# Reading an antibody interface with a recombinase zinc beta ribbon protein

The target is a recombinase zinc beta ribbon domain-containing protein from Bacillus: MAVFTGKMICSHCEKLYKRKNERGIFKWVCQGYDNYSSCKRIIVDENRMVEFISRRLKIEERSEENIYNLIMHKVDRIQVSDKNDFIVHMVNQEPMYMKEGQIQY

The starting binder is an antibody Fv: VH: EVKLVESGGGLVKPGGSLKLSCAASGFKFRRYTMSWVRQSPEKRLEWVAEVGFVGKPKYYPDTVTGRFTISRDNAKNILYLEMSSLRSEDTAMYYCTRNSDDEDFFDYFEYWGQGTLVTVSA VL: DILLTQSPASLSASVGETVTITCRASENIGDDLAWYQQKQGKSPQLLVYNEDNLAEGVPSRFSGSGSDTQFSLKINTLQPEDFGTYYCQHHRSSLYTFGGGTKLEIK

Modelled complex:
Amino acid sequence: MAVFTGKMICSHCEKLYKRKNERGIFKWVCQGYDNYSSCKRIIVDENRMVEFISRRLKIEERSEENIYNLIMHKVDRIQVSDKNDFIVHMVNQEPMYMKEGQIQY
Amino acid sequence: EVKLVESGGGLVKPGGSLKLSCAASGFKFRRYTMSWVRQSPEKRLEWVAEVGFVGKPKYYPDTVTGRFTISRDNAKNILYLEMSSLRSEDTAMYYCTRNSDDEDFFDYFEYWGQGTLVTVSA
Amino acid sequence: DILLTQSPASLSASVGETVTITCRASENIGDDLAWYQQKQGKSPQLLVYNEDNLAEGVPSRFSGSGSDTQFSLKINTLQPEDFGTYYCQHHRSSLYTFGGGTKLEIK
């Protein structure tokens, strides 16, 4: 199970993001854009998102499996807005907000 | 006190290879994204590599993609840059940098080392 | 790629003067701009981040301003230690780029 499976949702078209593998680099792309060209092209780099959440959680132990497993269990849902930002909803914690218009890559 | 000390620069012929090192101290190295930034003889600055906390993700501009590899050893607090297929335009001072660790998604470079000089000449 | 254009390329000024250096972005970068100071023979040092926030230890005579595509760095009451080269850098995307630099020299 990937770290964000079933958790990334486009606020514009309300469809889930899907995971794409580019030579071991995983990206998340809105199904509305990818399948139907009905949505804005916002591509989320998986490892960059995990790193961003890790910074905000101030994780001390930095092994890859510890970080990815912790993120997978602490993140409830990620909303991607058409203003190129994210709201990361956490399990039992306050949401993480990203600066409007900063999401590319 | 944050310290970043680069080494491994030198003179190399075109097509050659070189591995740079950056010894980090004064902070929890494994908490920070790290980068390499180079400065040409014309004094232009160019970011050339970034690596995340656990040795990934790795990002490069098109100018060096496929030729440069960034890596890190979190046990030894060392950042590396492996350079291959070197060209004269890779001649530069190479700086080790610590990326920002704030709420922004993309980074500025908070601390810089003294640099190590790479000269690529026939 | 986001192109940053600095002006002027070089500037001569006397101690005590106030100077302004500009950086223009080829597209809207919001407030995602940093400034660096590089003194002769030294590495660059962070001066300003997120457009108008001073890095730790930077004197209050420095100030950043602007937004979107137009940015300025102002140095009030220029001191001898302020001479060197100043660079802007955007952090709007993962393909970070720098301006070409502004060299500030003593008149």

The site spans the target's E46–R56 helix, the stretch from E60 to Y68, F86 and the C-terminal M98–Y105. Binder residues carry H: (heavy) or L: (light), and target residues have no prefix. Numbering is sequential along each chain, not by an antibody scheme.

All structures and binding changes here are computed, with none measured in the lab. Each step mutates the reference, the best design so far, and is compared with it.

## CDR-H3 and the flanking loops

Q: What would you expect from H:D104N with H:D107Q?

A: Expect roughly unchanged binding. These CDR-H3 aspartates lose their salt bridges, H:D104 with K99 and H:D107 with R48 and R55. New hydrogen bonds, from the H:N104 backbone to R55 and from L:Y96 to R48, may compensate. The reference stays.

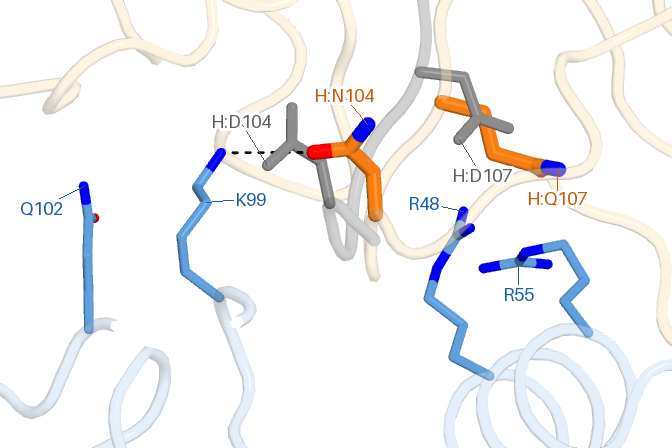
H:D104N and H:D107Q near R48, R55 and K99, with old side chains gray, new ones orange and target residues blue. Each close-up shows one of several predicted models, with close polar atoms joined by dashes; only those that persist from model to model count as bonds in the text.

Q: Does H:R30Y with H:F106D gain or lose affinity?

A: It loses a great deal of predicted affinity, and no reliable pose emerges. H:R30 only grazes E60 and R62, whereas H:F106 rests against Q102. Replacing that ring with a charge may be costly, though either mutation could be responsible.

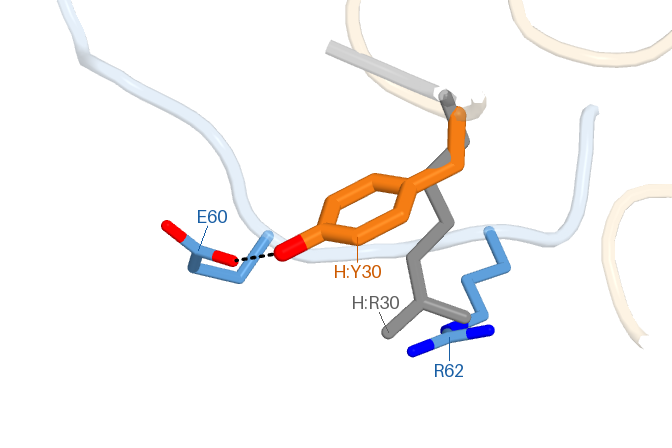
H:R30Y beside E60 and R62.

Q: Would H:V54A with L:R92N hurt the binder's grip?

A: Yes, the predicted grip is far weaker, with no dependable pose. H:V54 touches E64, and L:R92 hydrogen-bonds to the G101 backbone. The shorter replacements may not reach these partners.

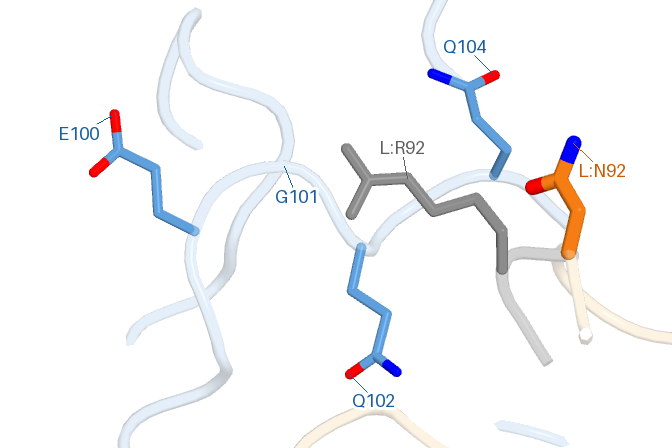
L:R92N, overlaid on the earlier pose, near E100, G101 and Q102.

## Around the E46–R56 helix

Q: Can H:F53T with H:F105N be regarded as beneficial?

A: No, it is predicted to be severely detrimental, and the pose is uncertain. H:F53 lies against E51, S54 and R62, while H:F105 nestles among R48, M49, F52, F86, M98 and Q102. Small polar residues presumably cannot replace so much nonpolar packing.

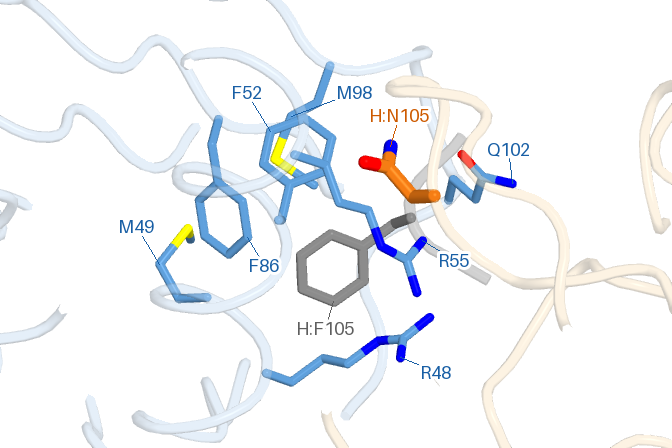
H:F105N, overlaid on the earlier pose, among M49, F52, F86 and M98.

Q: What should happen with H:F105P and H:F106L?

A: Expect much weaker binding, with no convincing pose. Both CDR-H3 rings disappear. Proline also constrains the loop and lacks a backbone NH, which could matter where H:F105 makes backbone hydrogen bonds with R48 and Q102.

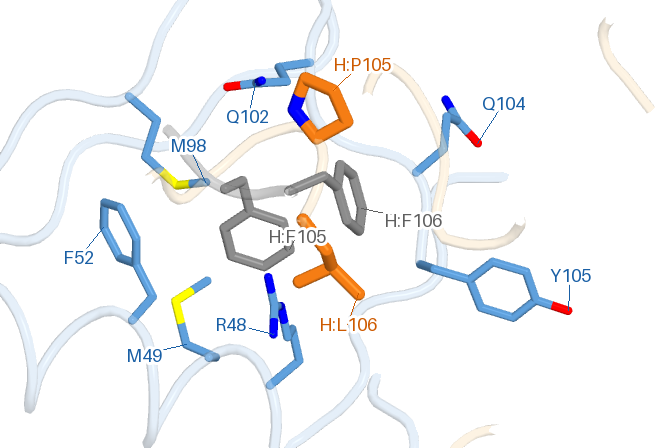
H:F105P and H:F106L, overlaid on the earlier pose, near R48, F52 and Q102.

Q: Does H:G55R with L:D32F gain or lose affinity?

A: It gains predicted affinity and becomes the reference. In CDR-H2, glycine makes no steady contact, but H:R55 forms salt bridges with E46 and E64 and lies against Y68, hydrogen-bonding to it. That acidic patch plausibly suits arginine despite nearby R19. L:F32 gives up the aspartate's bonds to K99 and Q102 and merely brushes E100. The contacts point to the arginine, but its effect is not isolated.

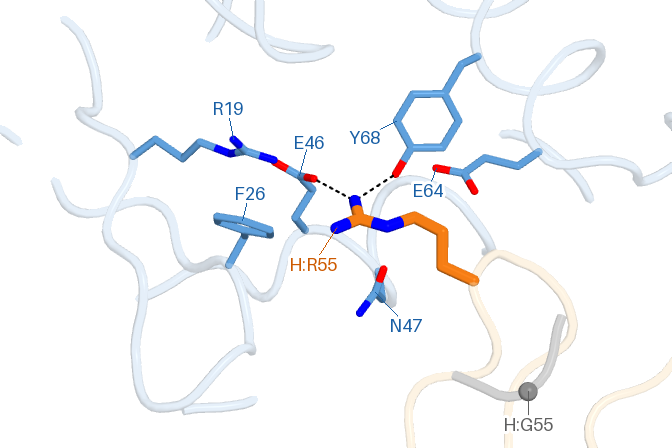
H:G55R near R19, E46, E64 and Y68, with the old binder overlaid on the new pose.

Q: Would H:T33N with H:F105P hurt the grip?

A: Yes, predicted binding falls steeply, leaving no trustworthy pose. H:T33 now only skims E51 and R55, so removing H:F105 from its hydrophobic pocket seems the likelier cause.

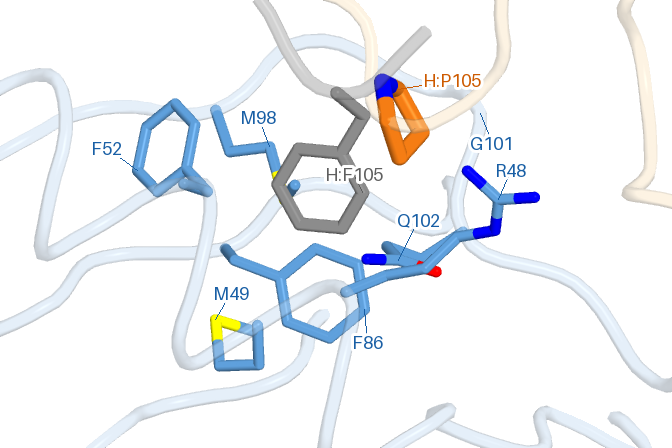
H:F105P among M49, F52, F86 and M98.

Q: Can H:S100I with H:F105W be considered beneficial?

A: No, it is predicted to be detrimental. H:I100 loses the serine's faint contact with R55, and the pose shifts. H:W105 sits outside the pocket, just grazing K99 and Q102, so the loss of that packing may explain the decline.

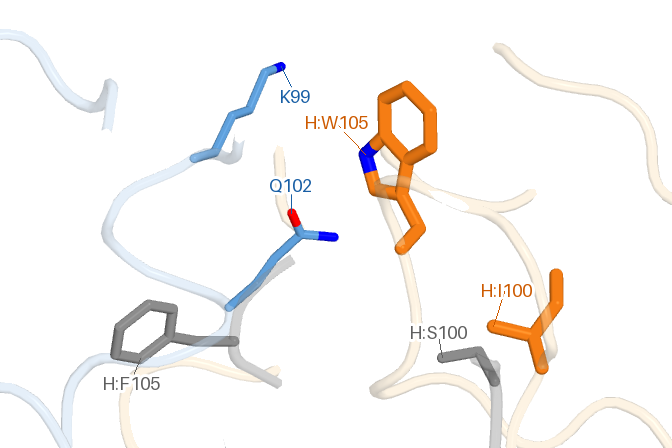
H:F105W and H:S100I with K99 and Q102, the old binder overlaid on the new pose.

## Along the target's C-terminal stretch

Q: What would you expect from H:D102G with L:R92Y?

A: Expect about the same binding. L:R92 has little contact in this reference, whereas L:Y92 lies along G101, Q102 and I103 and makes a backbone-to-backbone hydrogen bond with I103. However, H:G102 loses the backbone bond to R55, and H:R31 loses contact with R62. Gains and losses may cancel, and neither mutation is kept.

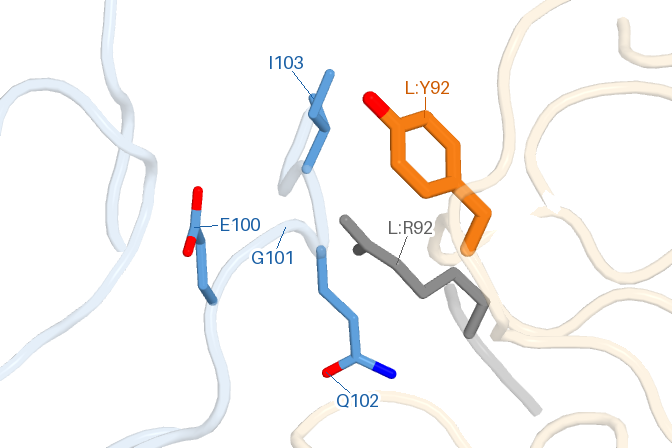
L:R92Y alongside G101, Q102 and I103.

Q: Does H:F105W with H:D107Q gain or lose affinity?

A: It loses predicted affinity. This time tryptophan does occupy the pocket, while H:Q107 gives up the salt bridge with R55. Since H:D107Q was tolerated in an earlier pair, the larger ring may be a poorer fit, but the contacts do not settle this.

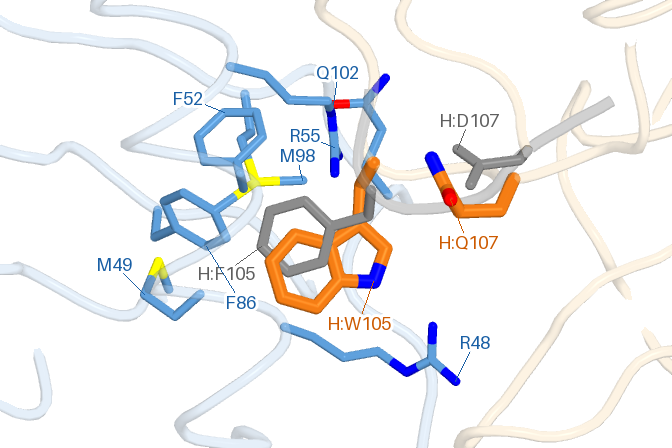
H:F105W and H:D107Q near F52, R55, F86 and M98.

Q: Would H:F105P with H:F106L hurt the current reference's grip?

A: Yes, it is again predicted to be far weaker, without a reliable pose. H:F106 here lies against R48, Q102 and Q104, next to the pocket holding H:F105. The added contacts of H:R55 apparently cannot make up for changing both rings.

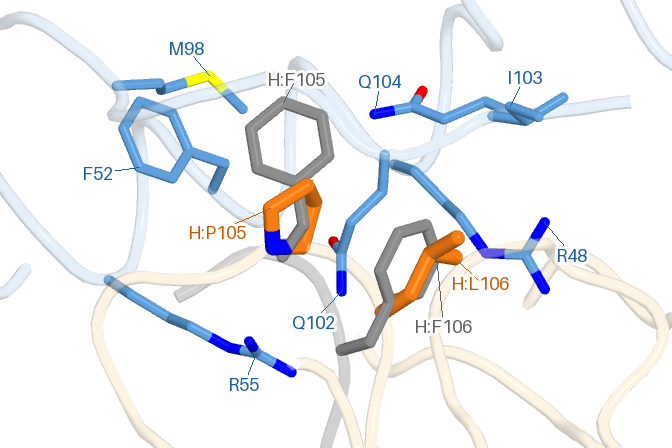
H:F105P and H:F106L near R48, F52, Q102 and Q104.

## The charged and polar surface

Q: Is H:T33D with H:Y59F beneficial for engaging the target?

A: No, it is predicted to be strongly detrimental, and the pose is unresolved. Phenylalanine lacks the hydroxyl with which H:Y59 can hydrogen-bond to D45. Aspartate at H:33 would bring a negative charge near E51, though also near R55. Either change could be at fault.

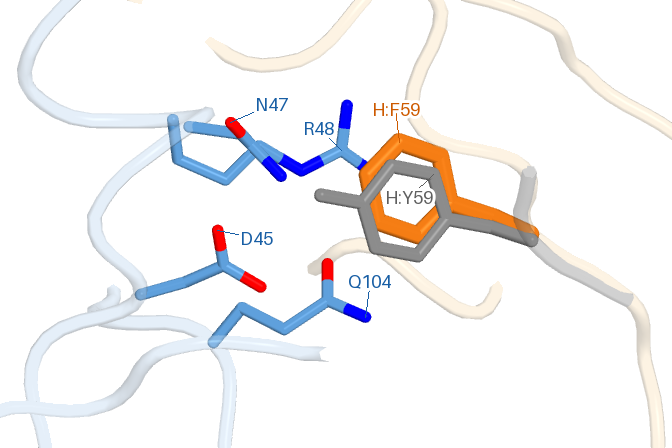
H:Y59F, overlaid on the earlier pose, near D45, N47 and R48.

Q: What should happen with H:R31Y and H:E50W?

A: Expect far weaker binding, with no credible pose. The pair removes the salt bridges of H:R31 with E60 and H:E50 with R48. Bulky aromatics may also crowd these polar sites.

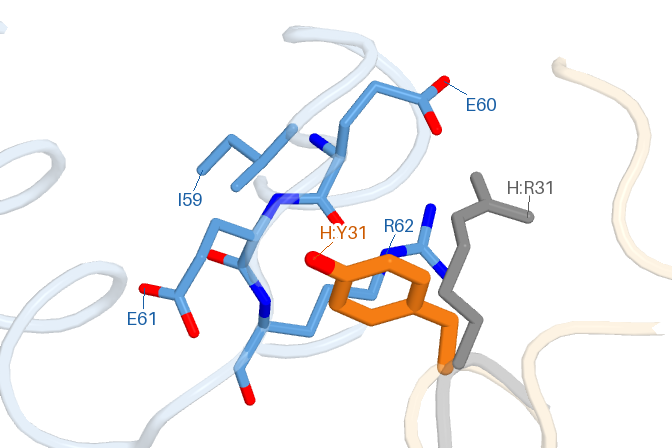
H:R31Y, overlaid on the earlier pose, beside E60, E61 and R62.

Q: Does H:R31N with L:R92Y gain or lose affinity?

A: It gains a great deal of predicted affinity and becomes the reference. H:R31 pairs with E60 but sits close to the like-charged R62. Neutral H:N31 trades that salt bridge for hydrogen bonds to the backbones of E60 and R62, probably easing repulsion. L:Y92 again lies along G101–I103, now also hydrogen-bonding to the G101 backbone. Its earlier pairing was neutral, which suggests that asparagine matters, but the two may work together.

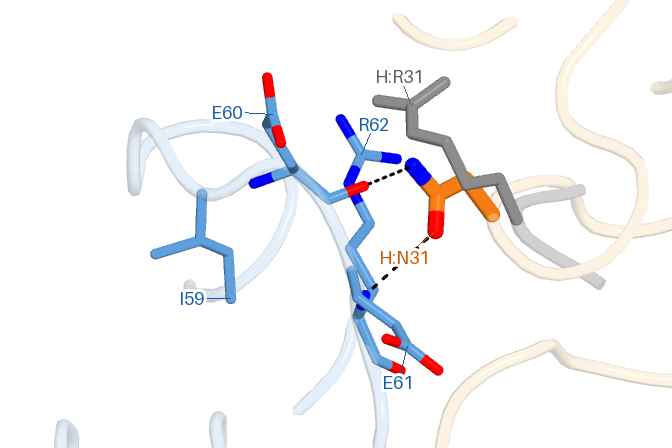
H:R31N beside E60, E61 and R62.

Q: Would H:D101W with H:D104S hurt the grip?

A: Yes, predicted binding weakens sharply. H:D101 loses its salt bridges with R55 and R62, H:D104 loses its bridge with K99, and H:N31 comes away from R62. An earlier pair tolerated losing the H:D104 charge, so H:D101W is the stronger suspect.

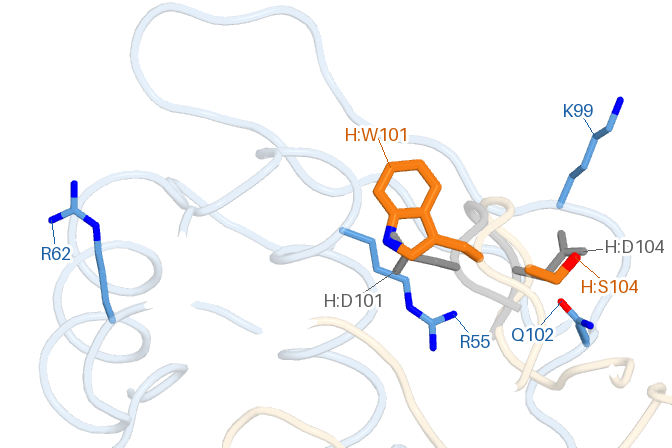
H:D101W and H:D104S near R55, R62 and K99.

## What this target wants

The best design carries H:R31N, H:G55R, L:D32F and L:R92Y. It is predicted to bind far better than the start, with moderate confidence in its modelled interface.

Its sequence is: VH: EVKLVESGGGLVKPGGSLKLSCAASGFKFRNYTMSWVRQSPEKRLEWVAEVGFVRKPKYYPDTVTGRFTISRDNAKNILYLEMSSLRSEDTAMYYCTRNSDDEDFFDYFEYWGQGTLVTVSA VL: DILLTQSPASLSASVGETVTITCRASENIGDFLAWYQQKQGKSPQLLVYNEDNLAEGVPSRFSGSGSDTQFSLKINTLQPEDFGTYYCQHHYSSLYTFGGGTKLEIK

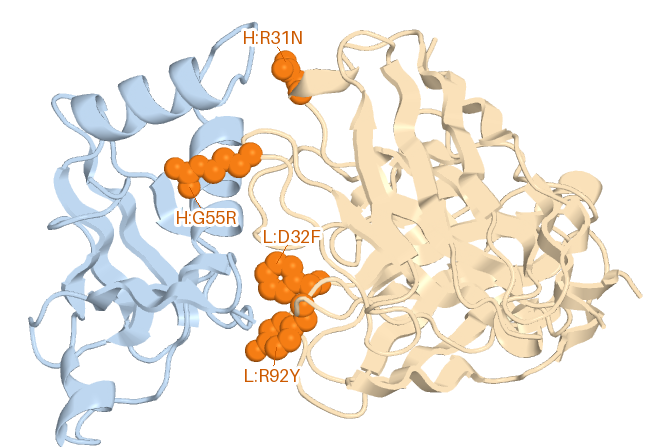
The whole final complex, with the target pale blue, the binder pale orange and the changed side chains as orange spheres.

Because mutations come in pairs, preferences at single positions are inferences. The predictions favor phenylalanine at H:105, in the pocket of M49, F52, F86 and M98, supported by aromatic packing from H:F53 and H:F106.

Around that core, they favor matched charges: arginine at H:55 for E46 and E64, and acids at H:50 for R48 and at H:101 for R55 and R62. They also favor neutral hydrogen-bonding residues, with asparagine at H:31 against the E60–R62 backbone and tyrosines at H:59 by D45 and at L:92 along G101–I103. The charges at H:104 and H:107 look more negotiable.

The predictions argue against proline, asparagine or tryptophan at H:105, against stripping out the neighboring rings, and against replacing the acids at H:50 or H:101 with bulky aromatics.